The target is an SMI1/KNR4 family protein from Kordia.

Target sequence: METMYMNNLQLWKEKYKRGKGVNLDKISTIESRYSINYPNAYKEFLAMAGIYCAAIPHGSHRFEYADENQLRAKELLNQYKLNHLIQKPFWVIATDSGAFWYFYLDDGDNPPVYRLDCEFYGDMDDIYTFGPVAESFQKWVEKAIDFYENDPENK

Starting minibinder: SVMPYNPYLDKKQLEEALERFKKKFPDEASIRLLEEARAQSDKDLKARLREARANRSSDKAVRRQAKITALLIEILLALRFEERKE

This is the structural model for those sequences.
């Protein structure tokens, strides 16, 4: 797959060899099942590192958890009565306890990434519980790589 | 990885977040947590962050405390990261 957004990830994967991509047929199967078109930046990520990416700190980013992630996010929104915060079609990238990262499906090929912590929304500073965490999916991945490369334990 | 939950924040926003943390959690235990965390090495903070993030206690008060600890350590590590880039 040619990369438009994930050149940094490609170089990182070549250097560290700690990412594994999802088969393109499997990506298409999920798109068909949900009747959606993934942003191109996300498809590039999945193809390079969707099975796992050592730079992403949460194992739930792995594509094998995609269905569970969507269900979990909807359960959290219902449980904490926060559906009004997310009223457009969205895709959940990863979950962590009572929180999840997501993008909107209508935000283009390189969408911003958001995070919502349903359990602690309103209890902690909104900067940490609800809002954009990267101006694009490309930048979200690049930030993860930057933190990985600047960690001396990853030498 | 020790990537912050919100890696978009710049240094000014992180400094503001730390001040809001102090105002939100003014109790003696949180003050001591901050003082202790400021004195710890990056290695010790990273280990502590991983432990806090892995907390899956059924007791909500315990999970809340773990998230407060993780939030503080995340802010401190991110501030140290931004300072090294400058």
């Amino acid at each position: 797959m040619e990369t438009m957004y994930m050149n940094n990830l490609q170089l990182w994967k070549e250097k560290y060899k700690r990412g594994k991509g999802v088969n393109l047929d499997k990506i298409s199967t999920i798109e068909s099942r949900y009747s959606i078109n993934y942003p191109n930046a996300y498809k590039e990520f999945l193809a390079m590192a969707g099975i796992y990416c050592a730079a992403i700190p949460h194992g739930s980013h792995r594509f094998e958890y995609a269905d569970e992630n969507q269900l979990r996010a909807k359960e959290l929104l219902n449980q904490y009565k926060l559906n009004h915060l997310i009223q457009k079609p969205f895709w959940v990238i990863a979950t962590d306890s009572g929180a999840f990262w997501y993008f909107y499906l209508d935000d283009g090929d390189n969408p911003p990434v958001y995070r919502l912590d349903c359990e602690f929304y309103g209890d902690m500073d909104d900067i940490y519980t609800f809002g954009p965490v990267a101006e694009s999916f490309q930048k979200w991945v690049e930030k993860a790589i930057d933190f990985y490369e600047n960690d001396p334990e990853n030498k | 990885s020790v990537m912050p939950y919100n890696p978009y924040l710049d240094k000014k926003q992180l400094e503001e977040a730390l001040e809001r943390f102090k105002k939100k959690f003014p109790d003696e235990a949180s003050i001591r947590l901050l003082e202790e965390a400021r004195a710890q090495s990056d290695k010790d903070l990273k280990a502590r962050l991983r432990e806090a993030r892995a907390n899956r206690s059924s007791d909500k008060a315990v999970r809340r405390q773990a998230k407060i600890t993780a939030l503080l350590i995340e802010i401190l590590l991110a501030l140290r990261f931004e300072e090294r880039k400058e």

All structures and binding outcomes here are computed predictions, and none comes from an experiment.

## Mutant 1: Leu9Ala/Arg63Glu/Lys67Arg

The starting design is the parent. Its loop residue Leu9 rests on the target's Ile127 and Tyr128. On binder helix 4, Arg63 forms a salt bridge with target Glu119, while Lys67 pairs with target Asp117 and lies against Phe120, near Arg115.

Following these edits, predicted binding is reduced. The pose shifts: Ala9 gives up the leucine's packing, Glu63 has no steady partner, and Arg67 turns to target Glu119. Lost hydrophobic contact and a reversed charge beside an acidic patch could both contribute.

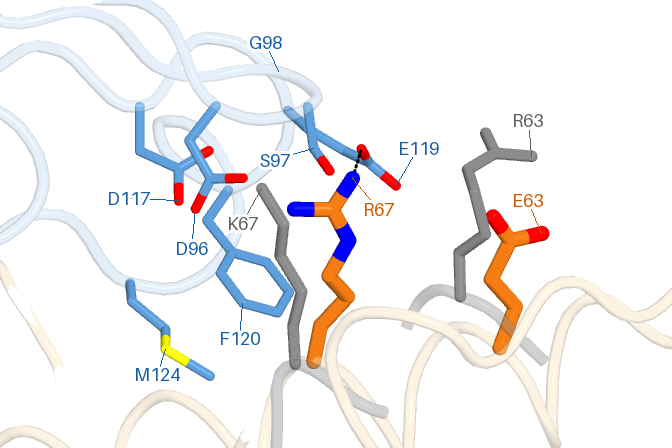
Lys67Arg and Arg63Glu near target Asp117, Glu119 and Phe120, with old side chains gray, new ones orange and target residues blue. Only one of the repeated predictions is pictured each time, with dashes for its possible hydrogen bonds; a bond that most other predictions lack is treated as absent in the text.

## Mutant 2: Tyr5Lys/Pro7Glu/Lys46Arg/Arg64Trp

Binder Tyr5 lies against the target's His58, Trp101 and Arg115 and hydrogen-bonds to Asp96. Pro7 touches target Val133 and Lys143. Binder Lys46 and Arg64 pair with target Asp151 and Asp123, respectively.

For this mutant, the computed association is disfavored relative to the parent. Lys5 brings positive charge close to target Arg115, a plausible penalty. Glu7 touches target Ala134 and Lys143, and both salt bridges disappear, although Arg46 reaches the backbone of target Phe147 and Trp64 covers Phe120 and Met124.

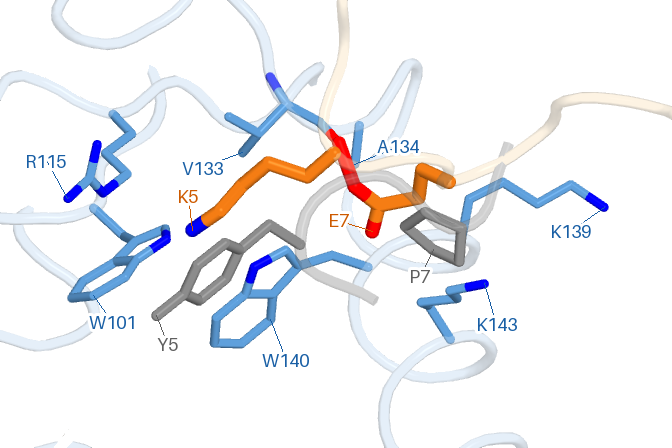
Tyr5Lys and Pro7Glu near target Trp101, Arg115, Val133 and Lys143, with the old binder laid onto the new pose.

## Mutant 3: Arg53Ala/Leu71Gln

Arg53, on binder helix 3, only grazes target Asp96. Leu71, on helix 4, sits against target Tyr128.

Relative to the parent, the pair makes the modelled interaction weaker. Ala53 loses touch with the target, and some contacts of the binder's N-terminal loop vanish. Gln71 still meets Tyr128, but a polar amide probably suits that ring less well than leucine does.

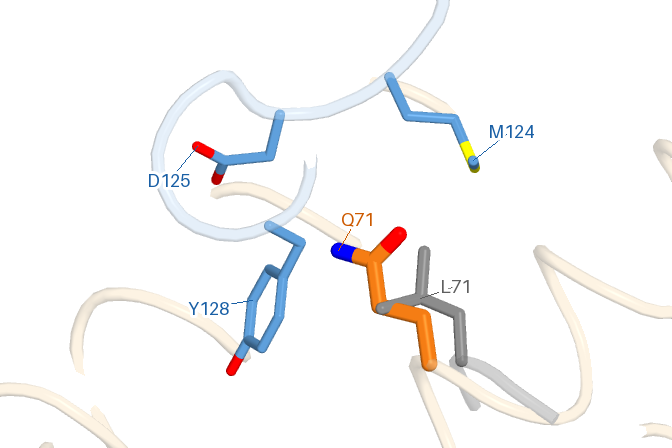
Leu71Gln beside target Met124, Asp125 and Tyr128.

## Mutant 4: Ala17Ile/Lys43Tyr/Arg64Leu

Ala17, on binder helix 1, contacts target Tyr128, and Lys43 brushes target Glu153. Binder Arg64 lies on the target's Phe120 while pairing with Asp123.

Following these edits, predicted binding is essentially unaltered, so the parent stays. Ile17 extends to target Ile127, Tyr43 remains peripheral, and Leu64 rests on target Phe120 and Met124. Binder Lys60 takes over the salt bridge to Asp123, which may offset the missing arginine.

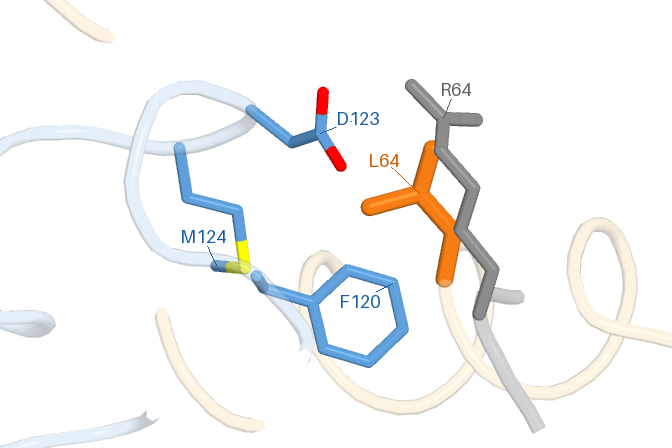
Arg64Leu with target Phe120, Asp123 and Met124.

## Mutant 5: Pro4Leu/Arg50Lys/Leu71Met/Lys85Gln

Binder Pro4 and Leu71 lean on target Phe147 and Tyr128, respectively. Binder Arg50 pairs with target Glu153, and Lys85 sits near the like charge of target Lys143.

For this mutant, the expected association is on par with the parent, which is kept. Leu4 and Met71 preserve the packing, while Lys50 and Gln85 make no lasting contact. The bridge to Glu153 may matter little, or relief of repulsion may balance its loss.

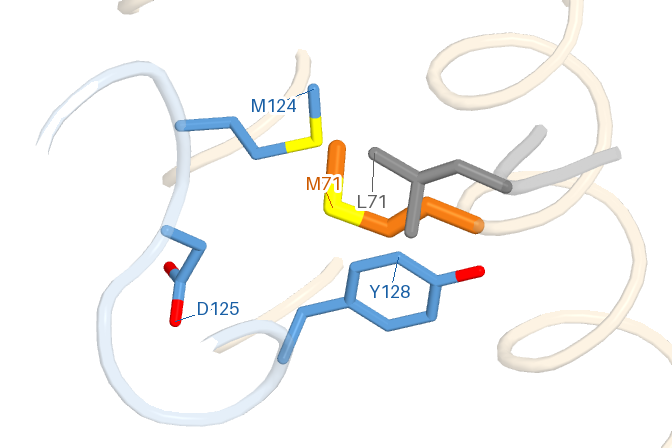
Leu71Met beside target Met124, Asp125 and Tyr128.

## Mutant 6: Tyr8Asn/Leu14Val/Arg63Glu/Leu71Asp

Binder Tyr8 spans the target's Val133, Ala134 and Glu135. Binder Leu14 skims target Tyr128, Leu71 presses against it, and Arg63 pairs with target Glu119.

Relative to the parent, these edits make the predicted interaction much weaker. No reliable pose emerges, so any explanation rests on the parent's structure. Asn8 removes a broad ring, Asp71 would put charge against an aromatic surface, and Glu63 would face another carboxylate.

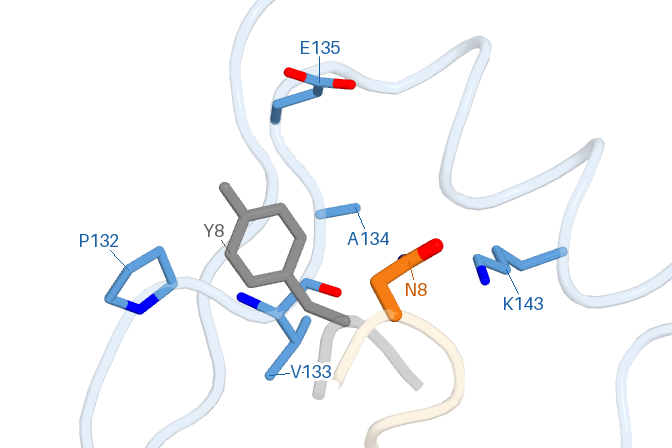
Tyr8Asn near target Val133, Ala134 and Glu135, with the mutant laid onto the parent's pose.

## Mutant 7: Pro7Arg/Arg50Pro/Lys67Glu/Leu71Tyr

Binder Pro7 touches target Val133 and Lys143, and Leu71 touches target Tyr128. Binder Arg50 and Lys67 pair with target Glu153 and Asp117, respectively.

Following these edits, computed binding is sharply reduced, and the binder cannot be placed with confidence. Arg7 might repel Lys143, Glu67 might repel Asp117, Pro50 could disrupt binder helix 3, and Tyr71 may be too bulky.

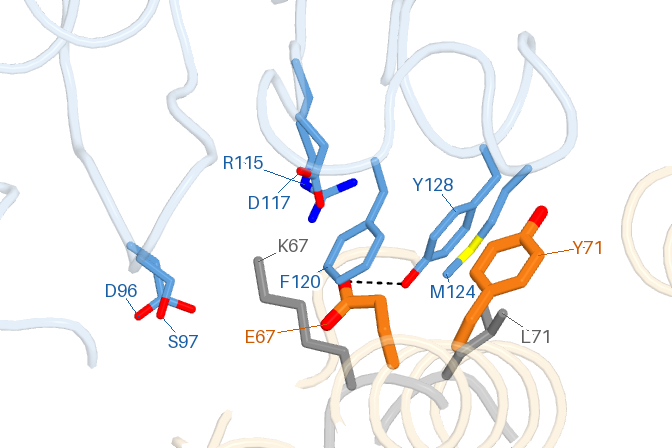
Lys67Glu and Leu71Tyr near target Asp117, Phe120 and Tyr128.

## Mutant 8: Lys60Tyr/Leu71Ile/Phe81Leu

All three edits lie on binder helix 4. Lys60 hardly reaches target Glu119, Leu71 contacts target Tyr128, and Phe81 rests on target Phe147 and Asn150.

For this mutant, the predicted association is favored over the parent, and it becomes the new parent. Tyr60 lies on target Phe120 and hydrogen-bonds to Asp123, while Ile71 and Leu81 keep the existing partners. Binder Lys85 also gains a salt bridge to target Asp146. The added packing at position 60 is a plausible cause, though it is not tested alone.

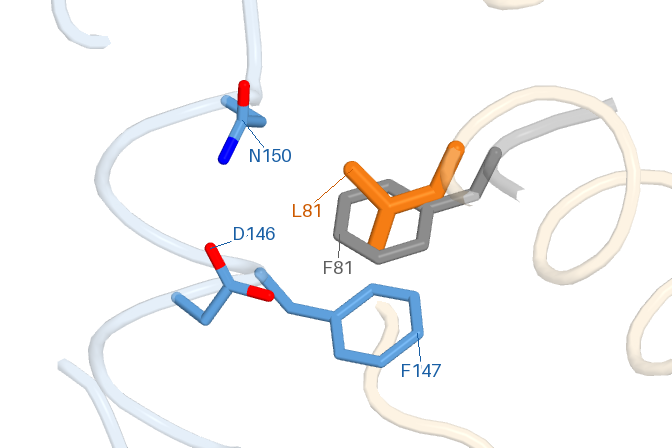
Phe81Leu with target Asp146, Phe147 and Asn150.

## Mutant 9: Tyr5Asp/Lys46Arg

Binder Tyr5 contacts the target's His58, Asp96, Trp101 and Arg115. Binder Lys46 pairs with target Asp151.

Relative to the parent, the pair makes the modelled interaction stronger, and both edits are carried forward. Asp5 stays against Trp101 and forms a salt bridge with Arg115, which may outweigh its closeness to Asp96. Arg46 keeps its bridge and adds a hydrogen bond to the backbone of target Phe147. It also appeared in the weaker mutant 2, alongside Lys5, so it does not guarantee a predicted gain.

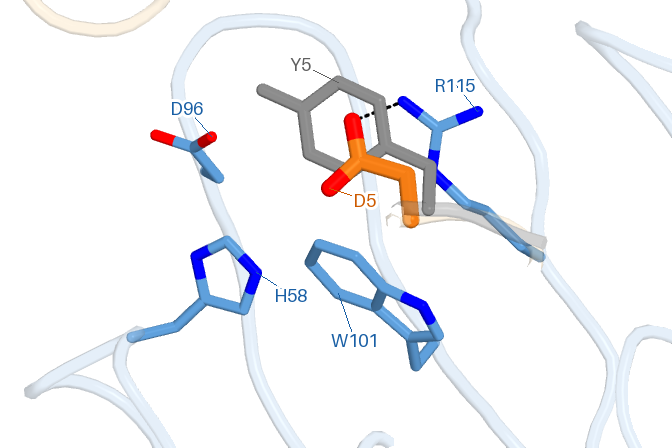
Tyr5Asp among target His58, Asp96, Trp101 and Arg115.

## Mutant 10: Ser1Asp/Arg20Lys/Arg46Tyr/Glu82Ile

Binder Ser1 touches target Tyr148. Binder Arg20, Arg46 and Glu82 form salt bridges with target Asp125, Asp151 and Lys143, respectively.

Following these edits, predicted binding is reduced. Asp1 moves to target Pro57, and Tyr46 spreads over target Phe147, Asn150, Asp151 and Pro152. The salt bridges are all gone, and the extra packing apparently fails to repay their combined loss.

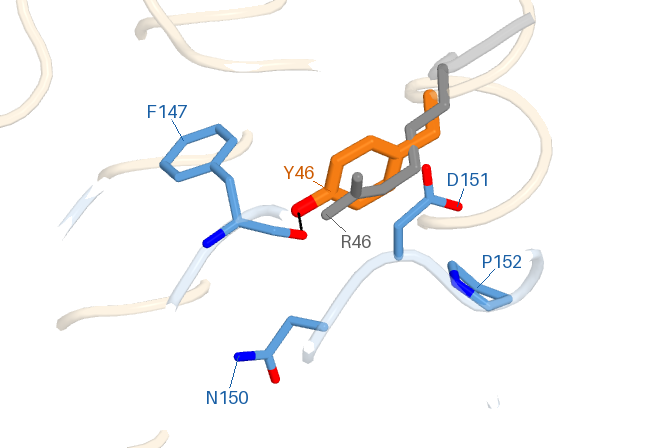
Arg46Tyr against target Phe147, Asn150, Asp151 and Pro152.

## Mutant 11: Met3Glu/Asp5Glu/Arg46Tyr

Binder Met3 nestles against the target's Pro57, Trp140 and Ala144. Binder Asp5 and Arg46 pair with target Arg115 and Asp151.

For this mutant, the computed association is on par with the parent, which is retained. Glu3 disengages, Glu5 leaves Arg115, and Tyr46 again packs broadly. New contacts elsewhere, including binder Leu77 on target Phe147, may compensate, but the contacts do not readily explain the tie. It does suggest that Tyr46 alone does not account for mutant 10.

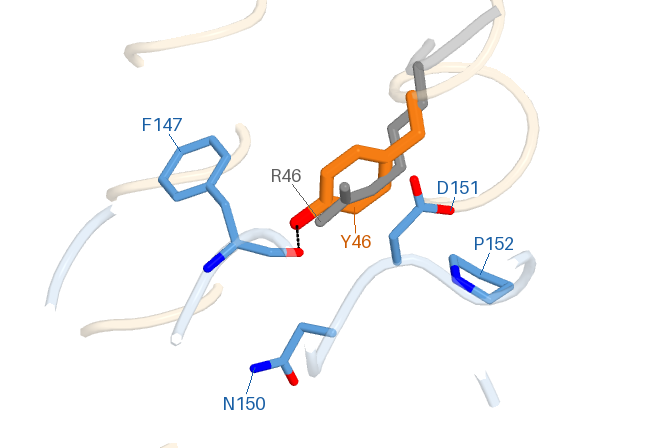
Arg46Tyr beside target Phe147, Asn150, Asp151 and Pro152.

## Mutant 12: Asp5Tyr/Phe21Leu/Arg63Lys

Binder Asp5 pairs with target Arg115, Phe21 grazes target Tyr128, and Arg63 pairs with target Glu119.

Relative to the parent, these edits make the expected interaction weaker. Leu21 settles on Tyr128 and Lys63 keeps its bridge, while the restored Tyr5 touches target Trp101 and Arg115 without a charge pair. With mutant 9, this suggests that aspartate suits the site better than tyrosine, although mutant 11 shows that the bridge is not indispensable.

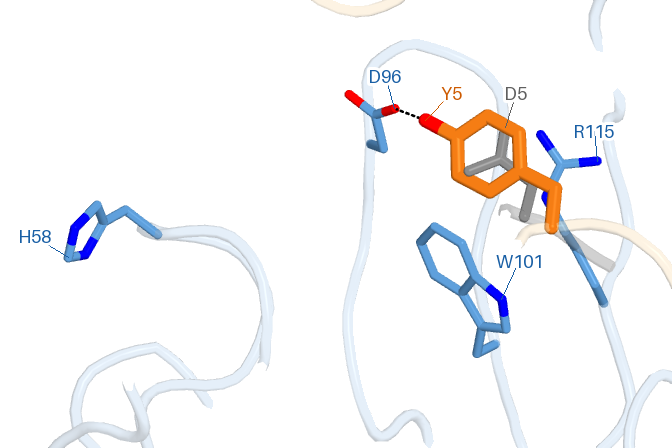
Asp5Tyr among target His58, Asp96, Trp101 and Arg115.

## Mutant 13: Pro4Gln/Asp5Gly/Leu81Pro

Binder Pro4 and Leu81 both contact target Phe147, and Asp5 lies against target Trp101 and Arg115.

Following these edits, predicted binding is greatly reduced, with no trustworthy pose. Replacing proline and introducing glycine probably loosens the binder's loop, while Pro81, lacking a backbone amide hydrogen, may distort helix 4.

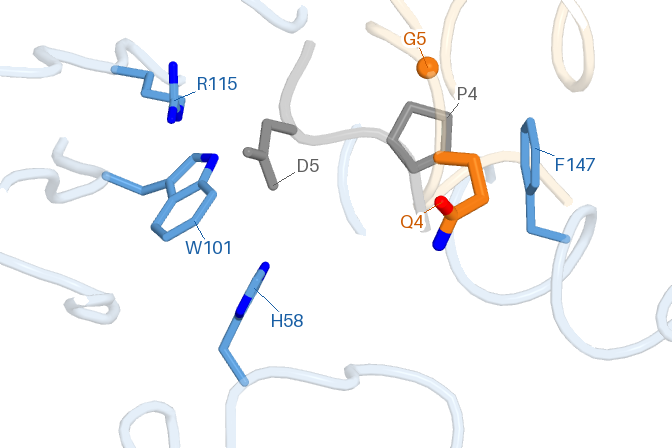
Asp5Gly and Pro4Gln near target Trp101, Arg115 and Phe147, with the mutant laid onto the parent's pose.

## Mutant 14: Ser1Val/Asn6Phe/Ile68Trp

Binder Ser1 touches target Tyr148. Asn6 lies loosely among the target's Arg115, Ile127, Tyr128 and Val133, and binder Ile68 just reaches target Met124.

For this mutant, the modelled association is strongly disfavored relative to the parent. Val1 brushes target Pro57, Trp68 rests on Met124, and Phe6 ends up on target Phe147. Binder Met3 loses target Ala144, Pro7 loses Val133, and Arg20 loses its bridge to Asp125. The larger side chains may force the interface to rearrange.

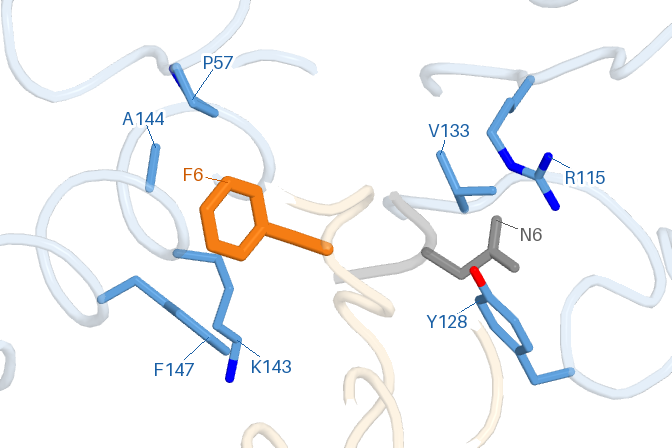
Asn6Phe with target Arg115, Tyr128, Val133 and Phe147.

## Mutant 15: Pro7Phe/Phe21Tyr/Tyr60Met/Ala78Leu

Binder Pro7 touches target Val133, and Tyr60 contacts target Phe120 and Asp123. Binder Phe21 and Ala78 only skim target Tyr128 and Phe147, respectively.

Relative to the parent, these edits make the predicted interaction much stronger, and all are kept. Phe7 packs against the target's Trp140, Lys143 and Ala144 and makes a backbone hydrogen bond with Val133. Met60 lies on target Glu119 and Phe120, Tyr21 stays marginal, and Leu78 has no steady contact. Phe7 is the likeliest contributor, offering both a large nonpolar ring and the amide hydrogen that proline lacks, but no mutant isolates it.

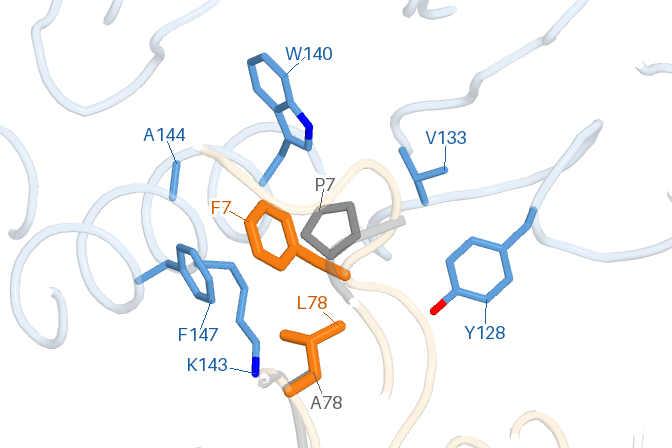
Pro7Phe and Ala78Leu near target Val133, Trp140, Lys143, Ala144 and Phe147.

## What the target asks of a binder

Mutant 15 is the best design overall, with a confidently modelled interface and far stronger predicted binding than the start. It carries Tyr5Asp/Pro7Phe/Phe21Tyr/Lys46Arg/Lys60Met/Leu71Ile/Ala78Leu/Phe81Leu.

Final sequence: SVMPDNFYLDKKQLEEALERYKKKFPDEASIRLLEEARAQSDKDLRARLREARANRSSDMAVRRQAKITAILIEILLLLRLEERKE

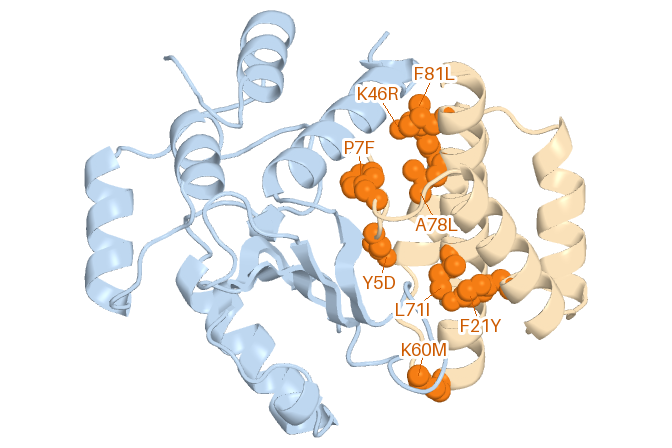
The whole final complex, with the target pale blue, the binder pale orange and side chains that differ from the start as orange spheres.

The binder's N-terminal loop and helix 4 carry most of the interface. Because edits always came in groups, single-position preferences are inferences. In the loop, the predictions favor aspartate at 5 facing target Arg115, a small polar residue at 6, phenylalanine at 7 against target Trp140, and retention of Tyr8 and Leu9 along target Val133 and Ile127.

On helix 4, they favor methionine or tyrosine at 60 over target Phe120, Arg63 and Lys67 facing target Glu119 and Asp117, a medium-sized nonpolar residue at 71 against target Tyr128, and leucine at 81 by target Asn150. On helix 3, Arg46 suits target Asp151, with tyrosine apparently tolerated.

The designs predicted to bind less well suggest what to avoid: lysine at 5, charge at 7, acids at 63 or 67, polar or aromatic residues at 71, large rings at 6 and 68 together, and prolines within the helices.